Student: Which surface does this minibinder cover on the Lachnospiraceae [ribosomal protein bS18]-alanine N-acetyltransferase?

The target is MQQIKTMEPAQVGEVCRIGRQNFTHPWSEQDYMEHLKDDERIYLVAECEGDVAGSCVFFCSFETADLCNVTVDERCRRRGLAEALLREAFERCLDKGVEQVLLEVRESNVAAISLYEKLGFAVISRRRGYYRDPQEDALIMQKHL

The starting binder is MVSKTYNLDILEDEDDEGEPEEVTFTVNGKVRVIAKPIPRPEGDPKNFKRYRIKLEGEDEEEISDEVVEEALETFEEILEELSQ

Structure prediction before any mutation:
Amino acid sequence: MQQIKTMEPAQVGEVCRIGRQNFTHPWSEQDYMEHLKDDERIYLVAECEGDVAGSCVFFCSFETADLCNVTVDERCRRRGLAEALLREAFERCLDKGVEQVLLEVRESNVAAISLYEKLGFAVISRRRGYYRDPQEDALIMQKHL
Amino acid sequence: MVSKTYNLDILEDEDDEGEPEEVTFTVNGKVRVIAKPIPRPEGDPKNFKRYRIKLEGEDEEEISDEVVEEALETFEEILEELSQ
């Protein structure tokens, strides 16, 4: 059974483990714990049978939110978890008065870009050399809520 | 009242941990500017600090491209002063 819930402190370790599957310089446990209770942030986890299978973090300020990350355990991919996480996050953003969501994505990440387009994001800009390890341009994408 | 919002990324050394809290100032005596730090996204971006910049004015004519540029420059000057 899949559930999307607010992230709890006890889950941060598993969230970080999943982050290490995807990034050379993932957010640390301290990065998560330091702000876990901040009202400006939305921390969600996807659970499968009680186990953490993915997560996302949004930062909401004024009428704009940034999608800071979304990850899914490599063993749990292709089950719609990233989409489920993001749709719940959008509802949480609406409750906070957010009017738009911005994100950055590696231009080579065609799977993520396709998901974001499905969810109503459109490319609005490009940032040269935005990413490291390896160096790569970012596409900037925007969704109007 | 209308507003426009921007993200400003400023490249920094990886060990730089100093960061201002929310800063408010005015441009042209009419446009209120609110700037605050926001988190850098995950995904191995370059090392930068990100700020959310909101400009508030009476109408869209008050928030011209020139005013936006002035607001961003003023904030960068404030950051430089705070880093001393």

Tutor: It covers several strands and neighbouring loops rich in aromatic and charged residues. All structures and binding effects here are computed predictions, not experimental findings.

Student: In round one, binder P39 rests on target R41 and F59, P41 on target C68, and F48 on target Y130. Do P39->I, P41->F and F48->Y reduce the binder's hold?

Tutor: Yes, the predicted hold is greatly reduced, with no reliable pose. The prolines may shape the binding loop, but no substitution is isolated.

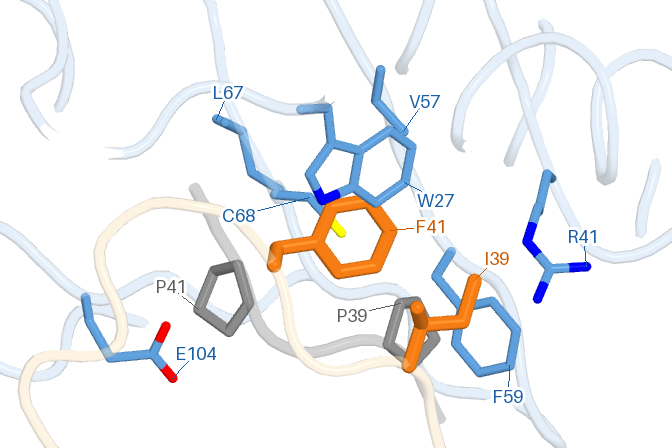
P41->F and P39->I, old side chains gray and new orange, with target residues including R41, F59 and C68 in blue. In every panel, a dashed line is a polar contact in that particular model; some don't hold up in repeat predictions, and the text doesn't count them.

Student: Binder G43 grazes target F23, R106 and Y131, while R50 bonds to target E104 and Y130. Do G43->P and R50->G leave affinity intact?

Tutor: No, predicted affinity drops. Proline settles against target F23 and Y131, but glycine loses the E104 salt bridge, a plausible cost.

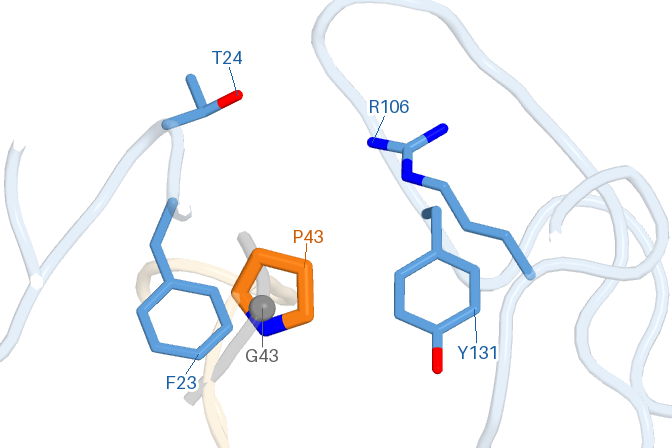
G43->P with target F23, R106 and Y131.

Student: Binder S3 hydrogen-bonds to target E63, I34 touches target F62, and E42 nestles among target F23, P26, W27 and N69. Is the binder improved by S3->N, I34->A and E42->Q?

Tutor: It appears not; modelled binding worsens. That packing survives, but hydrogen bonds to target E63 and the W27 backbone disappear. The backbone may prefer a charged acceptor.

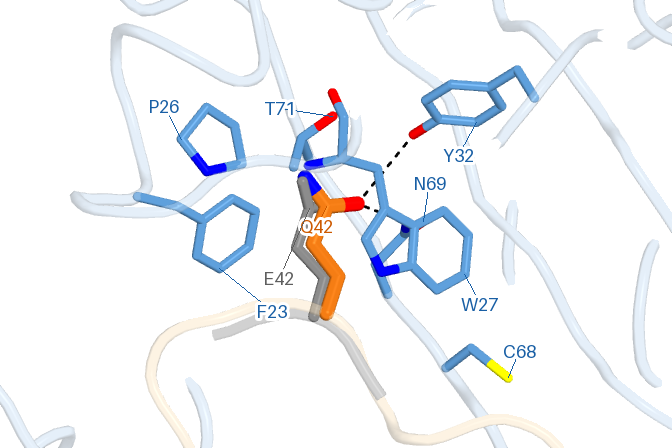
E42->Q with target F23, P26, W27 and N69.

Student: Binder E14 has no lasting contact, and G43 skims target F23. Is binding better after E14->D and G43->Q, or not?

Tutor: Not. It is predicted to be far worse, without a dependable pose. Perhaps position 43 lacks room for a long side chain.

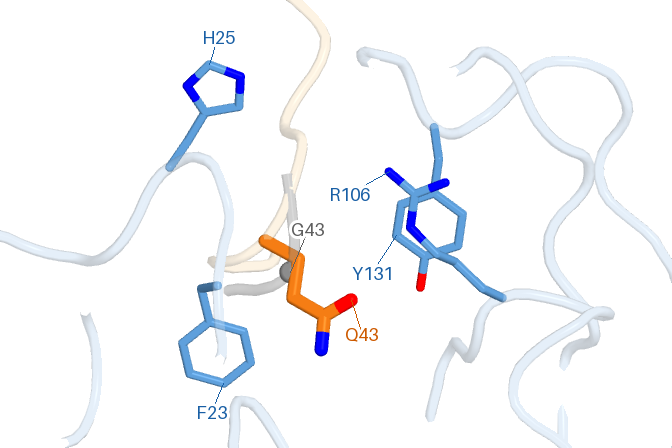
G43->Q with target F23, H25, R106 and Y131.

Student: Binder S3 bonds to target E63, and R40, near positive target R132, bonds through its backbone to target W27. How do S3->Y and R40->D affect the favourability of binding?

Tutor: It is essentially unaffected in the predictions, so the parent sequence stays. Both bonds fade, perhaps offset by less repulsion and a new salt bridge from binder D44 to target R106.

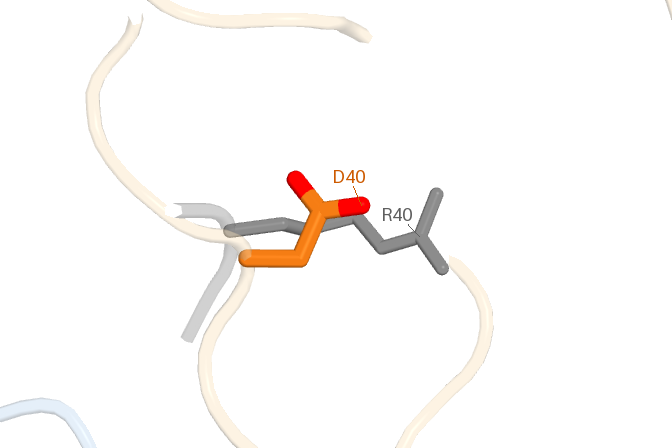
R40->D, with no target residue close enough to draw.

Student: Binder P45 contacts target Y130 and R132, K46 contacts target G129 and Y130, and N47 has no stable partner. What would you anticipate from P45->D, K46->S and N47->G?

Tutor: A predicted improvement, and this becomes the parent sequence. Aspartate forms a salt bridge with target R106 and hydrogen-bonds to the backbone of target R132 and D133. Binder S46 and D44 now bond to target Y130. A more acidic loop probably suits these arginines, though the substitutions share the credit.

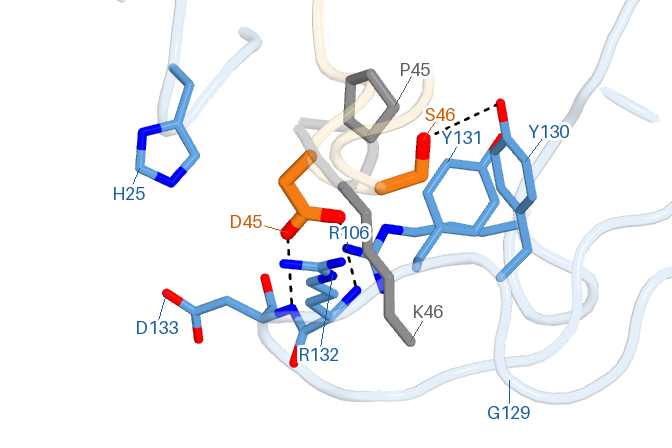
P45->D and K46->S with target R106, Y130, R132 and D133.

Student: Binder D44 now meets target Y130, while R52 lies on target F62 and T64 and pairs with D66. Do D44->N and R52->N loosen the hold?

Tutor: Yes, the computed hold is reduced. Both asparagines make hydrogen bonds, but the salt bridge to target D66 goes, suggesting that charge matters there.

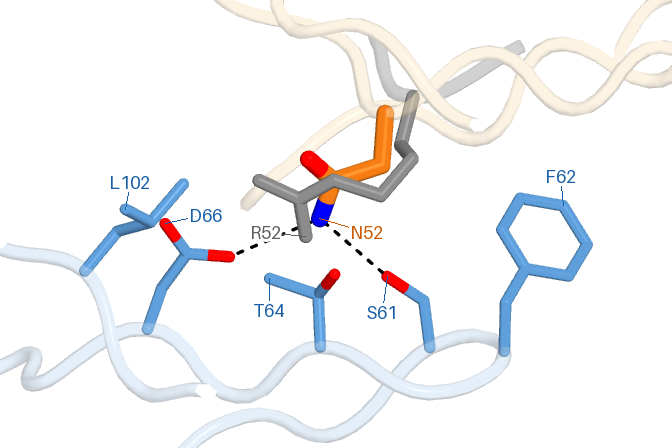
R52->N with target S61, F62, T64 and D66.

Student: Binder K36 pairs with target E40; binder E14 and D65 lack steady contacts. Does affinity survive E14->I, K36->E and D65->E intact?

Tutor: No, expected affinity drops. Binder E36 gains a hydrogen bond to target S61 but faces target E40, probably turning attraction into repulsion.

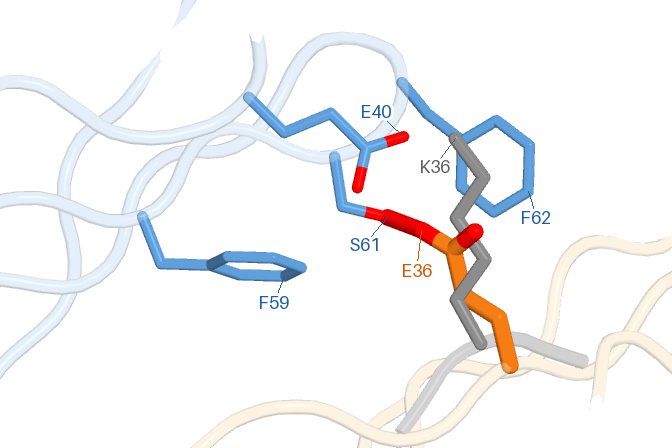
K36->E with target E40, S61 and F62.

Student: Binder P39 sits against target R41 and F59, and D44 against target Y130. Do P39->E and D44->Q improve the binder?

Tutor: It appears not; predicted binding worsens sharply, and no convincing pose emerges. A charge may fit poorly against target F59, though either substitution could be responsible.

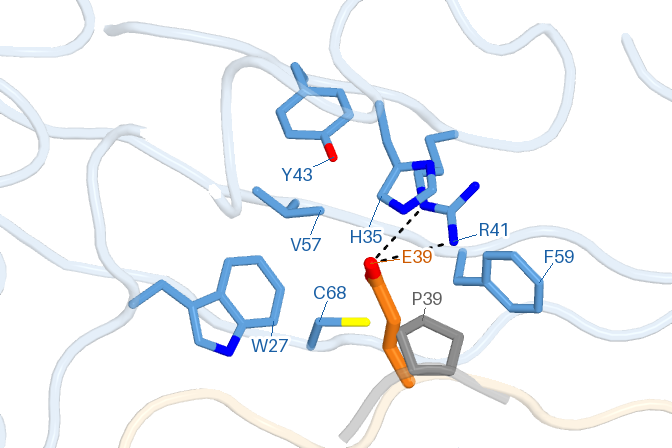
P39->E with target R41, F59 and C68.

Student: Binder P41 touches target C68, while binder I63 has no regular contact. Is binding better after P41->A and I63->L, or not?

Tutor: Better, yes, as modelled, and both enter the parent sequence. Alanine still touches target C68, leucine gains no partner, and binder S46 loses its hydrogen bond to target Y130. The contacts don't explain the gain.

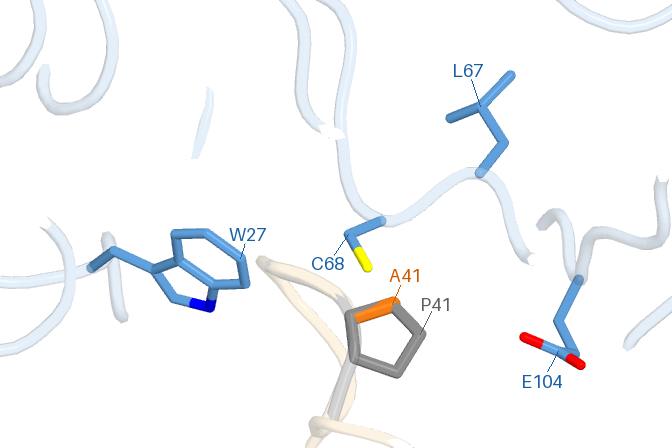
P41->A with target W27, L67, C68 and E104.

Student: Binder R50 and R52 form salt bridges with target E104 and D66. How is the favourability of binding affected by R50->Y and R52->N?

Tutor: It goes down steeply in the predictions. Tyrosine bonds to target Y130 and asparagine to target S61 and D66, but neutral hydrogen bonds apparently cannot replace the charge pairs.

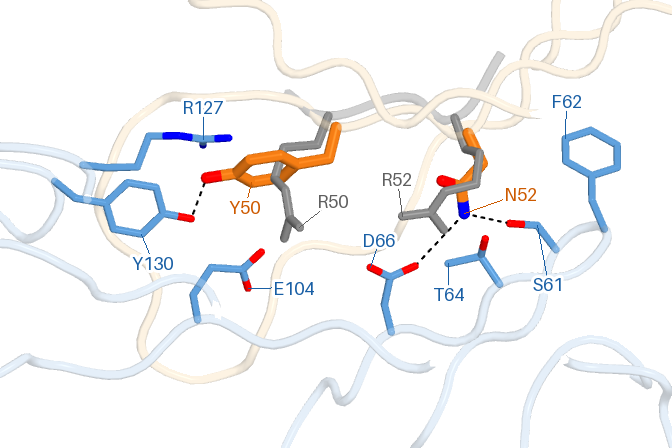
R52->N and R50->Y with target D66, E104 and Y130.

Student: Binder D9 pairs with target R127, P37 brushes target F59, and P39 rests on target R41, F59 and C68. What would you expect from D9->I, P37->Y and P39->Y?

Tutor: A large predicted decline. Isoleucine touches target R127 without a salt bridge, binder Y39 shifts to target W27, and binder I38 leaves target F59. The bulky rings may displace the loop.

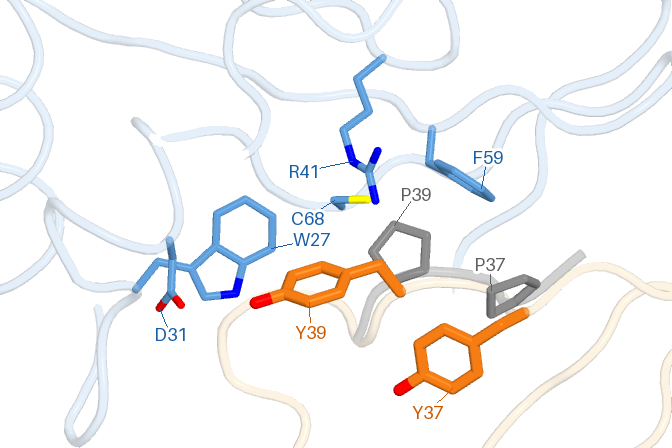
P39->Y and P37->Y with target W27, R41 and F59.

Student: Binder E42 bonds to target W27 and N69, D45 to target R106, and S46 to target R132. Do E42->Q, D45->E and S46->E reduce the hold?

Tutor: Yes, the modelled hold is far weaker, with no trustworthy pose. The loop's hydrogen bonds may need precise side-chain length and charge.

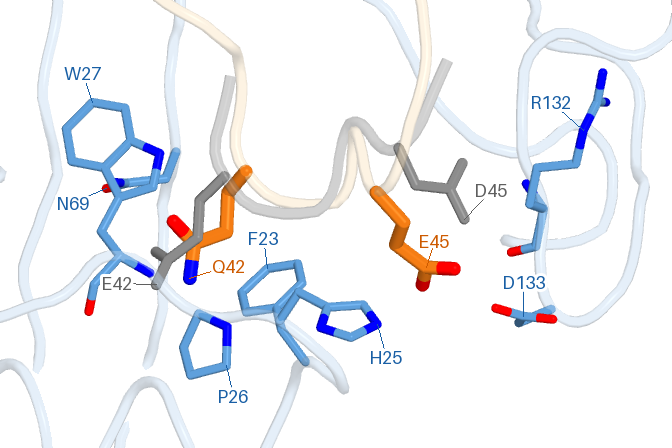
E42->Q and D45->E with target W27, N69, R132 and D133.

Student: With binder E42 and D45 bonded as before, and K54 lying on target F62, do E42->D, D45->S and K54->R leave affinity intact?

Tutor: No, computed affinity drops. Aspartate keeps glutamate's contacts and arginine pairs with target E63, but serine loses target R106 and D133, which may outweigh the gains.

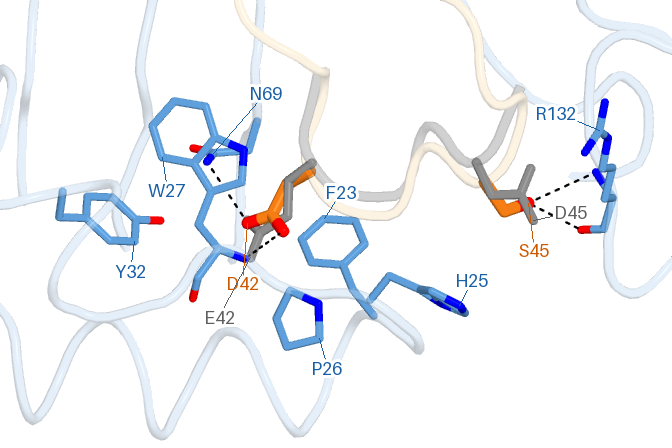
E42->D and D45->S with target W27, N69 and R132.

Student: Binder P39 meets target F59, E42 target W27, and R52 target D66. Is the binder improved by P39->A, E42->D and R52->L?

Tutor: It appears not; predicted binding is much worse and the placement uncertain. Losing both proline's rigidity and arginine's charge is a possible cause.

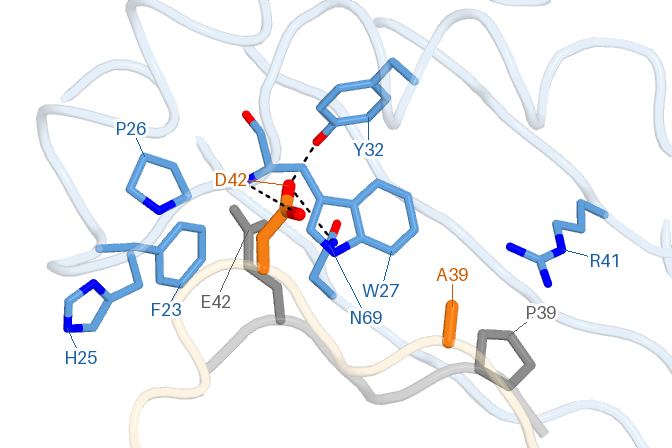
E42->D and P39->A with target W27, R41 and N69.

Student: Binder K36 pairs with target E40, I38 touches target F59 and D66, and S46 contacts target Y130 and R132. Is binding better after K36->E, I38->L and S46->P?

Tutor: No, it is predicted to be far worse, with no settled pose. Repulsion from target E40 may combine with a loop strained by proline.

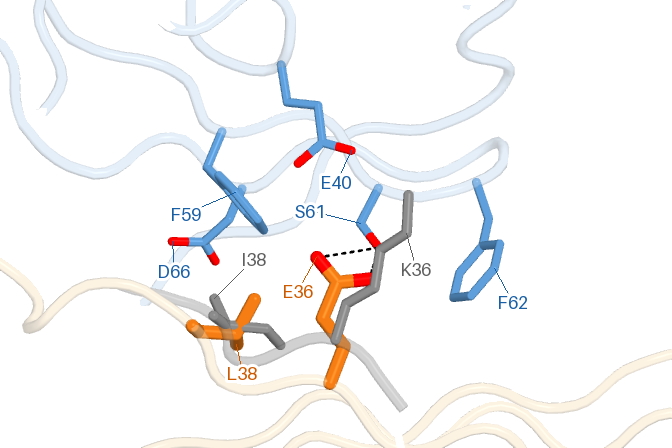
K36->E and I38->L with target E40, F59 and D66.

Student: Binder D44 and F48 both lean on target Y130. How do D44->N and F48->G affect the favourability of binding?

Tutor: Computed favourability goes down. Asparagine keeps its bond to target Y130 and removes a like charge near target E104, so the lost aromatic packing seems the likelier cost.

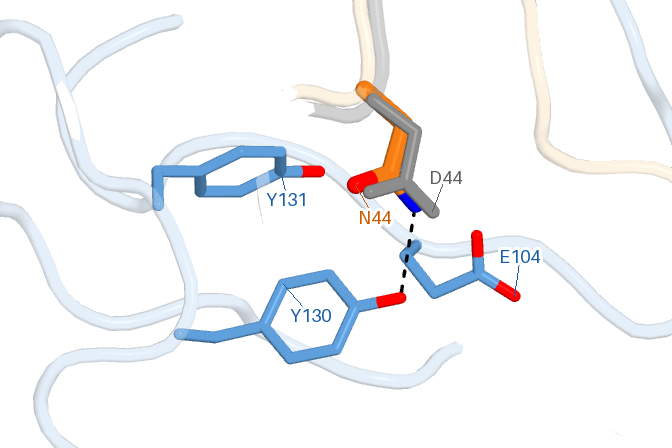
D44->N with target E104, Y130 and Y131.

Student: Binder N7 just reaches target L102, and binder L8 has no consistent partner. What would you anticipate from N7->T and L8->V?

Tutor: Essentially no predicted change, so the parent sequence stays. Neither new residue holds a target contact, suggesting that these strand positions are peripheral.

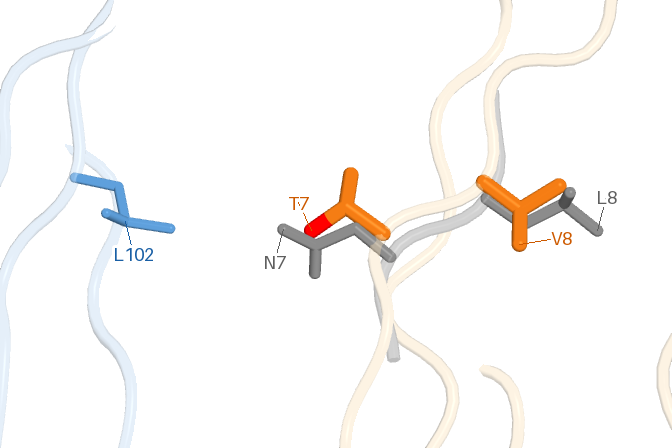
N7->T and L8->V with target L102.

Student: Which design comes out best overall?

Tutor: The one carrying P41->A, P45->D, K46->S, N47->G and I63->L, predicted to be far better than the start, with a confidently modelled interface.

Its sequence is MVSKTYNLDILEDEDDEGEPEEVTFTVNGKVRVIAKPIPRAEGDDSGFKRYRIKLEGEDEEELSDEVVEEALETFEEILEELSQ

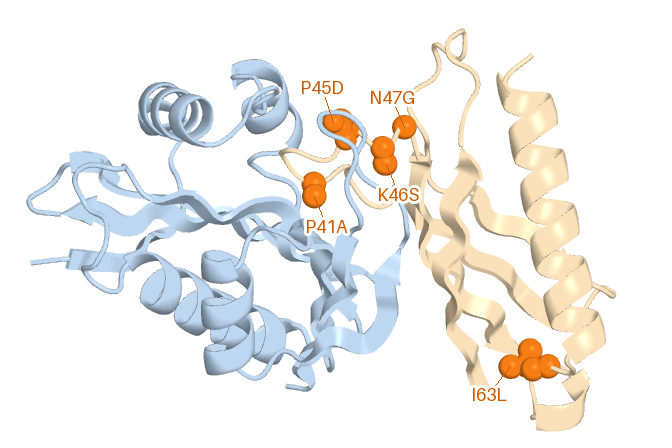
The whole final complex, target pale blue and binder pale orange, with side chains that differ from the start as orange spheres.

Student: So what does this target want from a binder?

Tutor: Along the binder's strands, the predictions favour complementary charges: K36, R50 and R52 facing target E40, E104 and D66, and D9 facing target R127. They also favour an aromatic F48 against target Y130.

In the binder's loop, they favour I38 and P39 on target F59, a small A41 on target C68, E42 at the backbone of target W27, and glycine at 43. Binder D45 pairs with target R106, followed by the small S46 and G47.

Designs fare worse in the predictions when they neutralize or reverse those charges, replace binder P39, or crowd positions 41 and 43. Because the substitutions come in groups, each single-position preference remains an inference.